Interviewer: This site on chloramphenicol 3-O phosphotransferase, from Actinomycetes, mixes charged side chains with aromatic rings and exposed loop backbone. How does a binder cover the greasy parts without leaving polar groups short of partners?

The target sequence is: MSGHVILLNGASSSGKSSIAAELLDVLPGPYFSLPRDAVNSMRSRTQTPEFGTPEFDEVFERTVRGYHRMLAGLAAAGNGVIADHVLRPHWLDDCLEVLREQEVTFVGVHCPVPELRRREQARGDRPAGLAERQYPIAHAHGDYDLECDTSVHSPKECAQLIAEFIDKTGRSRAFARLSQ

The starting 76-residue minibinder is: MERLRKLGLDAREREEPDPDDPSQIATVLVVDIPAKDYLALKDEIKEYAEEEGFSGETMYADGETGYAVIKFYRKR

Designer: We can compare each variant with the incumbent, the best design so far, on which it is built. All the structures and binding changes here are computed, and none is measured.

Interviewer: Take K71R. Binder Lys71, on strand 4, hydrogen-bonds to the backbone of target Gly124. True or false: this variant would outperform the start?

Designer: True, by a large predicted margin, so it becomes the incumbent. Arg71 keeps that bond and also rests against target Asp125. Binder Arg14, Tyr60 and Val69 gain contacts, while binder Glu64 loses a hydrogen bond. The broad guanidinium group probably fits this acid-bearing loop better.

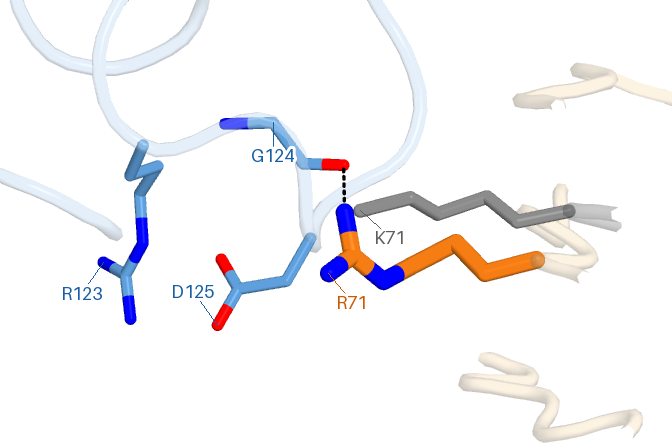
K71R, with the old side chain gray, the new one orange, and target Arg123, Gly124 and Asp125 blue. Each close-up shows one of several predicted models, with close polar atoms joined by dashes; only those that persist from model to model count as bonds in the text.

Interviewer: Say we introduce A35K in helix 2, where the alanine touches target Phe51. Gain, loss, or no real change?

Designer: A predicted loss. Lys35 touches target Phe51 and Gly52 and forms a salt bridge with Asp57, but binder Tyr60 and Asp62 lose their links to target Asp37 and Arg36. The longer side chain may shift the binder.

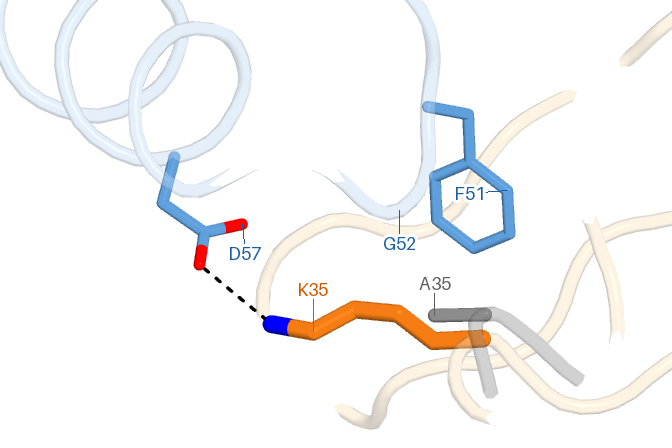
A35K beside target Phe51, Gly52 and Asp57.

Interviewer: Binder Tyr67, on strand 4, lies against target Pro127 and Arg133. Characterise the outcome of Y67E.

Designer: Severely impaired binding is predicted. The variant has no reliable placement on the target, so contacts cannot explain why.

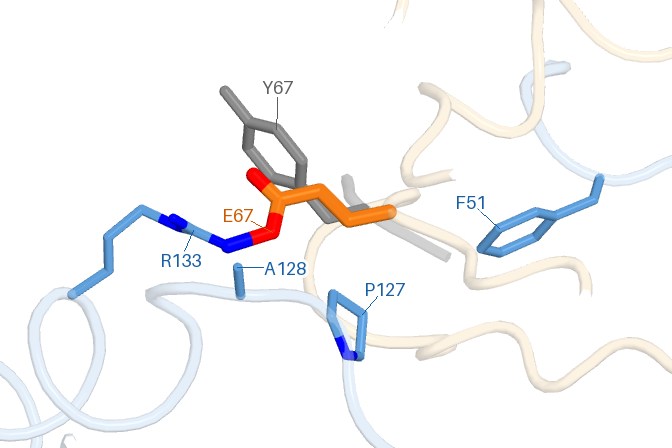
Y67E with target Pro127, Ala128 and Arg133.

Interviewer: Binder Tyr60, on strand 3, hydrogen-bonds to target Asp37 and touches Arg126 and Pro127. The binder's loop residue Gly63 grazes target Phe56, Asp57 and Phe60. Does Y60F with G63M lose or gain affinity?

Designer: It loses predicted affinity. Met63 contacts those helix residues and target Glu61, while the new phenylalanine touches target Arg126, Pro127 and Leu130. Losing the hydroxyl's bond, along with binder Asp62's salt bridge, may outweigh the added packing, though neither mutation is isolated.

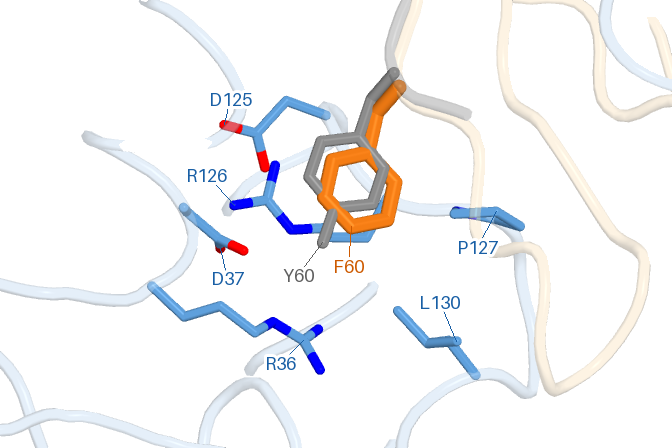
Y60F among target Asp37, Arg126, Pro127 and Leu130.

Interviewer: In the binder's loop, Glu64 makes a salt bridge with target Arg88 and touches Trp91. True or false: E64V would outperform the incumbent?

Designer: False, they are predicted to tie, and the incumbent stays. Val64 nestles among target Val86, Arg88, Trp91, Gln134 and Ile137. Nonpolar packing seems to roughly repay the lost salt bridge.

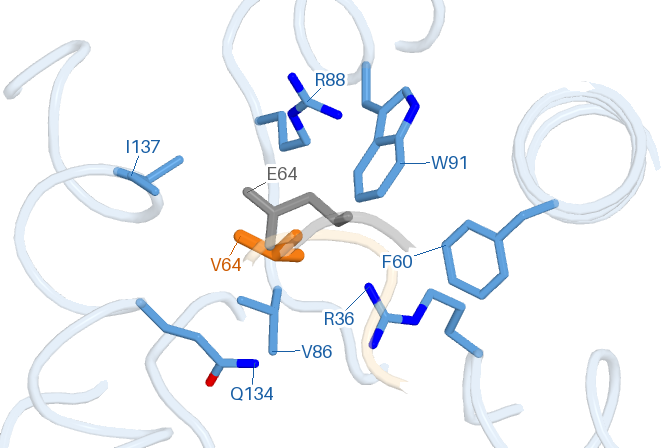
E64V among target Val86, Arg88, Trp91 and Ile137.

Interviewer: Say we pair E64V with G66Y on strand 4, where the glycine only brushes target Phe51. Gain, loss, or no real change?

Designer: A predicted gain, and both mutations carry forward. Val64 packs as before, while Tyr66 lies against target Arg88 and hydrogen-bonds to it. Binder Gly63's backbone also bonds to that arginine. Since E64V alone ties, the tyrosine likely supplies the gain, at least alongside valine.

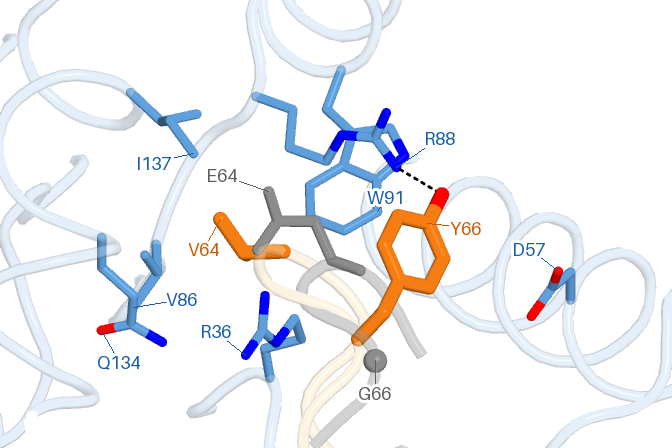
E64V and G66Y with target Asp57, Arg88 and Trp91.

Interviewer: Binder Arg71 holds target Gly124's backbone and touches Asp125. Characterise the outcome of R71Y.

Designer: Predicted binding is greatly impaired. Tyr71 hardly reaches Asp125, and binder Arg14 and Asp32 lose their hydrogen bonds to the target's backbone. A rigid, neutral ring apparently cannot replace a flexible, positive donor in securing this loop.

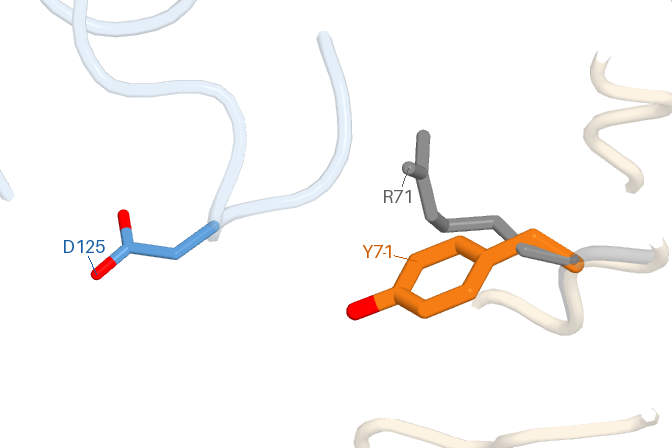
R71Y near target Asp125, with the old binder laid onto the new pose.

Interviewer: Now Y67E with V69A, both on strand 4. The tyrosine touches target Pro127 and Arg133, and the valine Arg126 and Pro127. Is affinity lost or gained?

Designer: Gained, in the prediction, making this the incumbent. Glu67 forms a salt bridge with target Arg133 and touches Pro127 and Leu130, while Ala69 keeps the valine's partners. The smaller alanine may let glutamate settle. However, binder positions 64 and 66 also differ from the lone Y67E variant, so V69A cannot take sole credit.

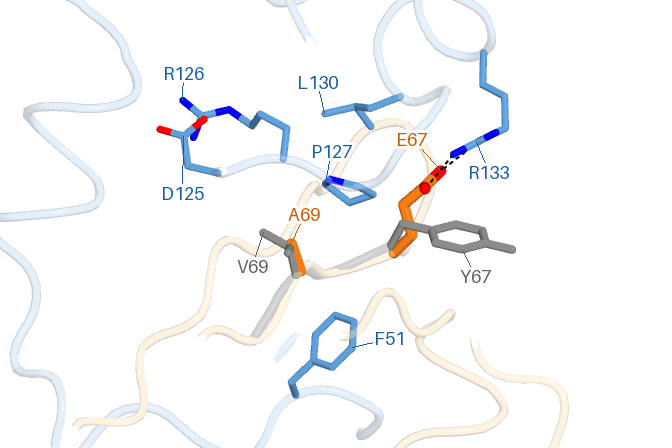
Y67E and V69A with target Arg126, Pro127, Leu130 and Arg133.

Interviewer: Binder Met59, on strand 3, touches target Phe51, and binder Ala69 meets target Arg126 and Pro127. True or false: M59G with A69P would outperform the incumbent?

Designer: False, it is predicted to underperform badly, with no dependable bound arrangement. Glycine removes a packing side chain and proline removes a backbone hydrogen-bond donor, so either could disrupt the sheet.

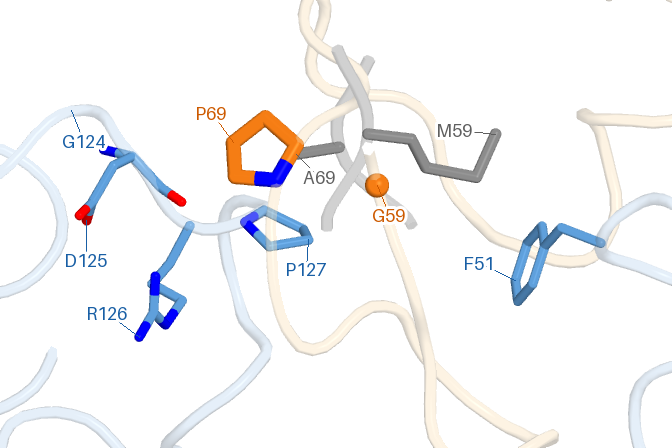
M59G and A69P with target Phe51, Arg126 and Pro127.

Interviewer: Say we combine A61E and V64I. The alanine, on strand 3, touches target Phe51 and Phe56, and the valine sits in the patch around target Trp91. Gain, loss, or no real change?

Designer: No real change is predicted, so neither is kept. Binder Glu61 retains both phenylalanine contacts, and Ile64 keeps the valine's partners except target Gln134. Largely preserved packing probably explains the tie.

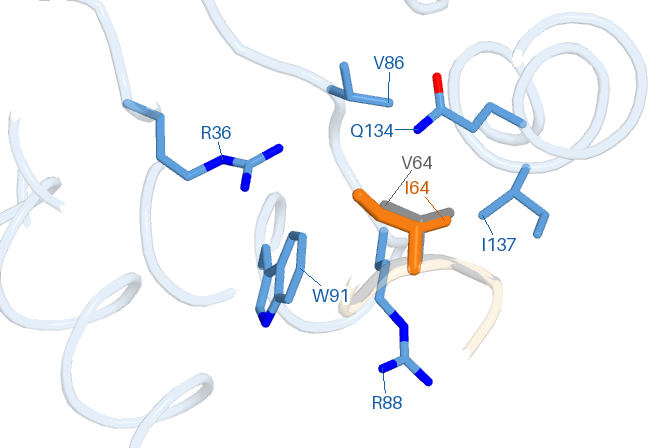
V64I among target Val86, Trp91, Gln134 and Ile137.

Interviewer: Binder Lys42, on helix 2, forms a salt bridge with target Glu50. Characterise the outcome of K42Y.

Designer: Sharply impaired binding, as modelled. Tyr42 finds no lasting contact with the target, which suggests that the charge pair matters.

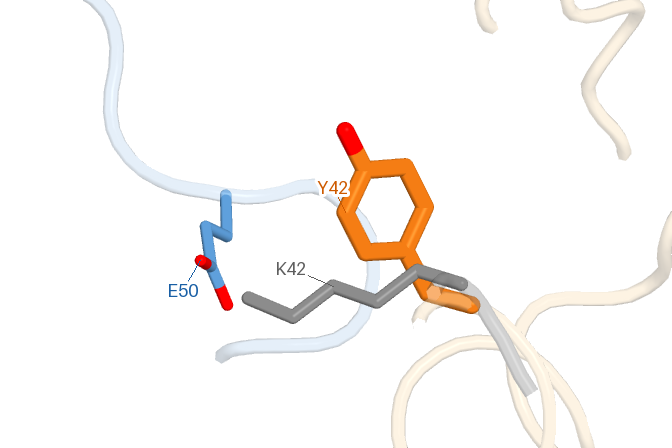
K42Y beside target Glu50.

Interviewer: Binder Val64 occupies the target's Trp91 patch, and binder Glu67 pairs with target Arg133. Does V64D with E67Y lose or gain affinity?

Designer: It loses a great deal of predicted affinity. Asp64 pairs with target Arg36 and hydrogen-bonds to Arg88 and Gln134, but gives up Val86 and Ile137. Tyr67 touches target Pro127 and Arg133 without a salt bridge. The cost could come from partly burying aspartate, losing that bridge, or both.

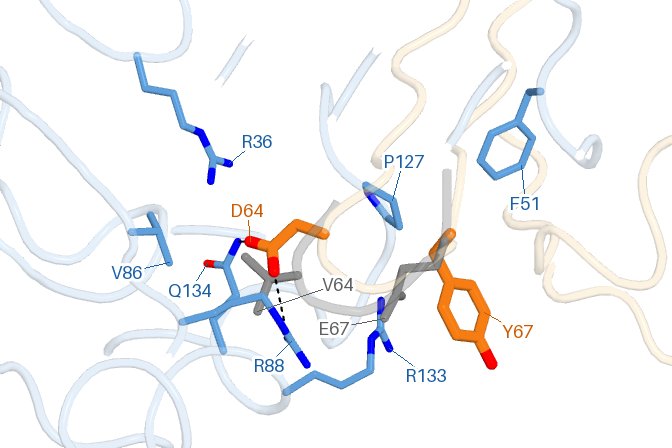
V64D and E67Y with target Arg36, Arg88, Arg133 and Gln134.

Interviewer: Binder Arg12, on strand 1, bonds to target Arg126's backbone, while binder Tyr66 contacts target Asp57 and Arg88. True or false: R12K with Y66T would outperform the incumbent?

Designer: False, it is expected to underperform. Lys12 merely skims target Ala128, and Thr66 target Phe51. Both shorter side chains seem unable to reach the former partners, and their effects cannot be separated.

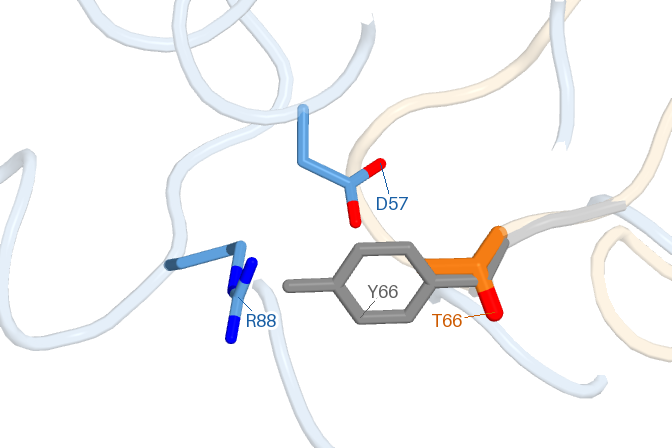
Y66T near target Asp57 and Arg88.

Interviewer: Say V64E and Y66G restore the starting residues where valine and tyrosine both meet target Arg88. Gain, loss, or no real change?

Designer: A large predicted loss. Glu64 regains its salt bridge with Arg88, but Gly66 makes almost no contact, and binder Asp62 and Gly63 lose hydrogen bonds. Given the earlier tie between glutamate and valine, removing the tyrosine is the likelier cause.

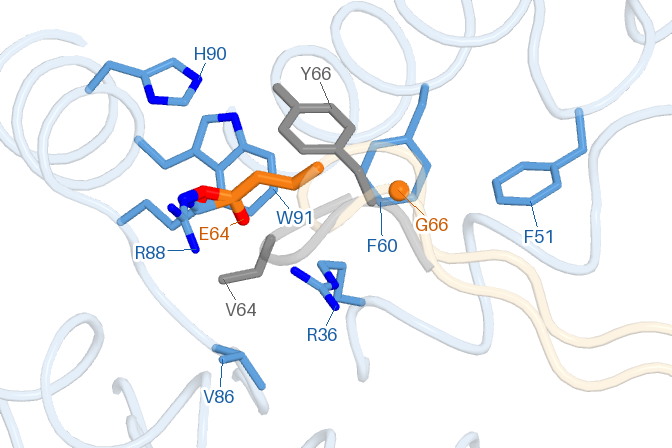
V64E and Y66G with target Phe51, Arg88 and Trp91.

Interviewer: Binder Arg14, on strand 1, bonds to the backbone of target Gln121 and Ala122, and binder Tyr60 now touches target Arg126. Characterise R14P with Y60Q.

Designer: Impaired binding is predicted. Pro14 has no stable contact, and Gln60 only grazes target Asp125 and Arg126. Lost hydrogen bonds, lost ring packing or a strand distorted by proline could each contribute.

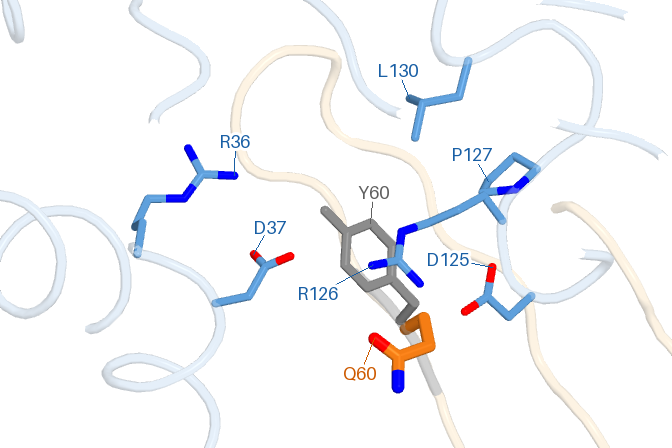
Y60Q near target Asp125, Arg126 and Pro127.

Interviewer: R12K with Y66E changes the residues that bond to target Arg126's backbone and to Arg88. Does affinity fall or rise?

Designer: Computed affinity falls. Lys12 holds nothing consistently, and Glu66 scarcely meets target Phe51 or Arg88. An opposite charge apparently does not reproduce tyrosine's fit against arginine, although R12K may account for the loss too.

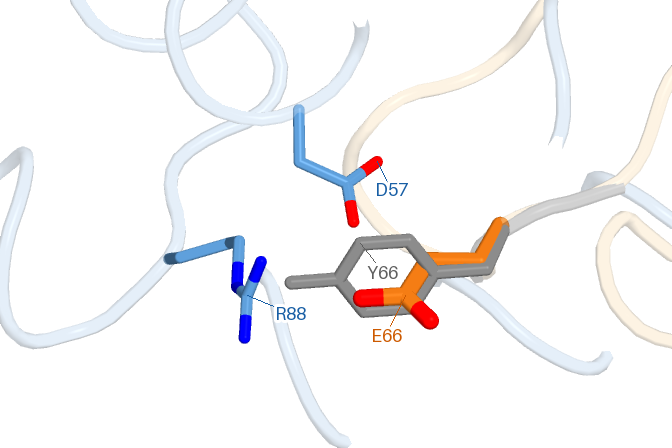
Y66E near target Asp57 and Arg88.

Interviewer: Binder Lys42 pairs with target Glu50, and binder Met59 leans on target Phe51. True or false: K42L with M59V would outperform the incumbent?

Designer: False, the prediction has it underperforming. Leu42 touches Glu50 but cannot pair with its charge, and Val59 loses steady contact. Binder Ala61 and Tyr66 also lose some packing. Either the missing charge or the shorter reach could be responsible.

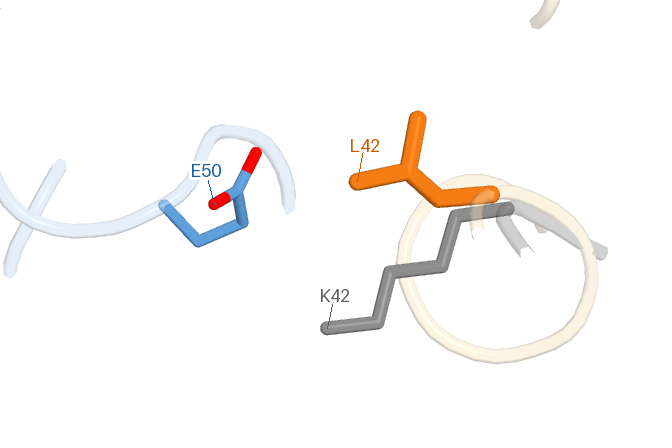
K42L beside target Glu50.

Interviewer: Which design ranks highest overall?

Designer: The one carrying E64V, G66Y, Y67E, V69A and K71R. Its predicted binding is far better than the start's, and its interface is modelled with confidence.

Its sequence is: MERLRKLGLDAREREEPDPDDPSQIATVLVVDIPAKDYLALKDEIKEYAEEEGFSGETMYADGVTYEAAIRFYRKR

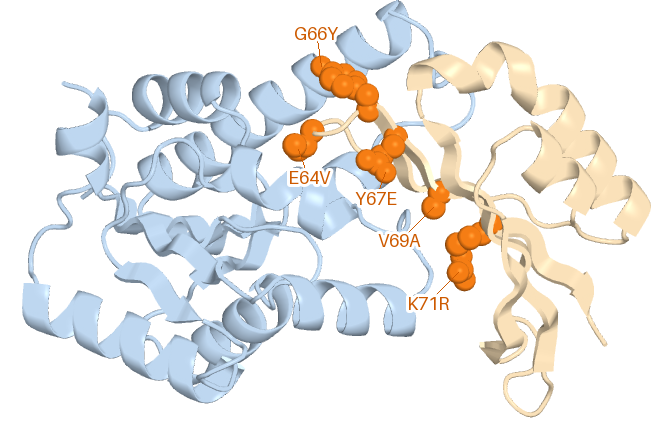
The whole final complex, with the target pale blue, the binder pale orange, and side chains that differ from the start as orange spheres.

Interviewer: What does this target want from a binder?

Designer: The predictions favor long hydrogen-bond donors along the target's backbone from Gln121 to Arg126. Arginine at binder position 71 has the clearest support, while those at 12 and 14 change only in paired mutations. Binder Lys42 is favored opposite target Glu50, and binder Tyr66 against target Arg88.

They also favor binder Glu67 facing target Arg133, but only in a design that includes binder Val64, Tyr66 and Ala69. Valine at 64 suits the target's Trp91 patch, and isoleucine appears tolerated. Binder Ala35, Tyr38, Met59, Ala61 and Ala68 supply a largely nonpolar cover for target Phe51.

The predictions disfavor tyrosine at binder positions 42 or 71, lysine at 35, and the variants that put proline or glycine into strands. A new salt bridge is no guarantee of a predicted gain, especially when existing packing and hydrogen bonds disappear as it forms.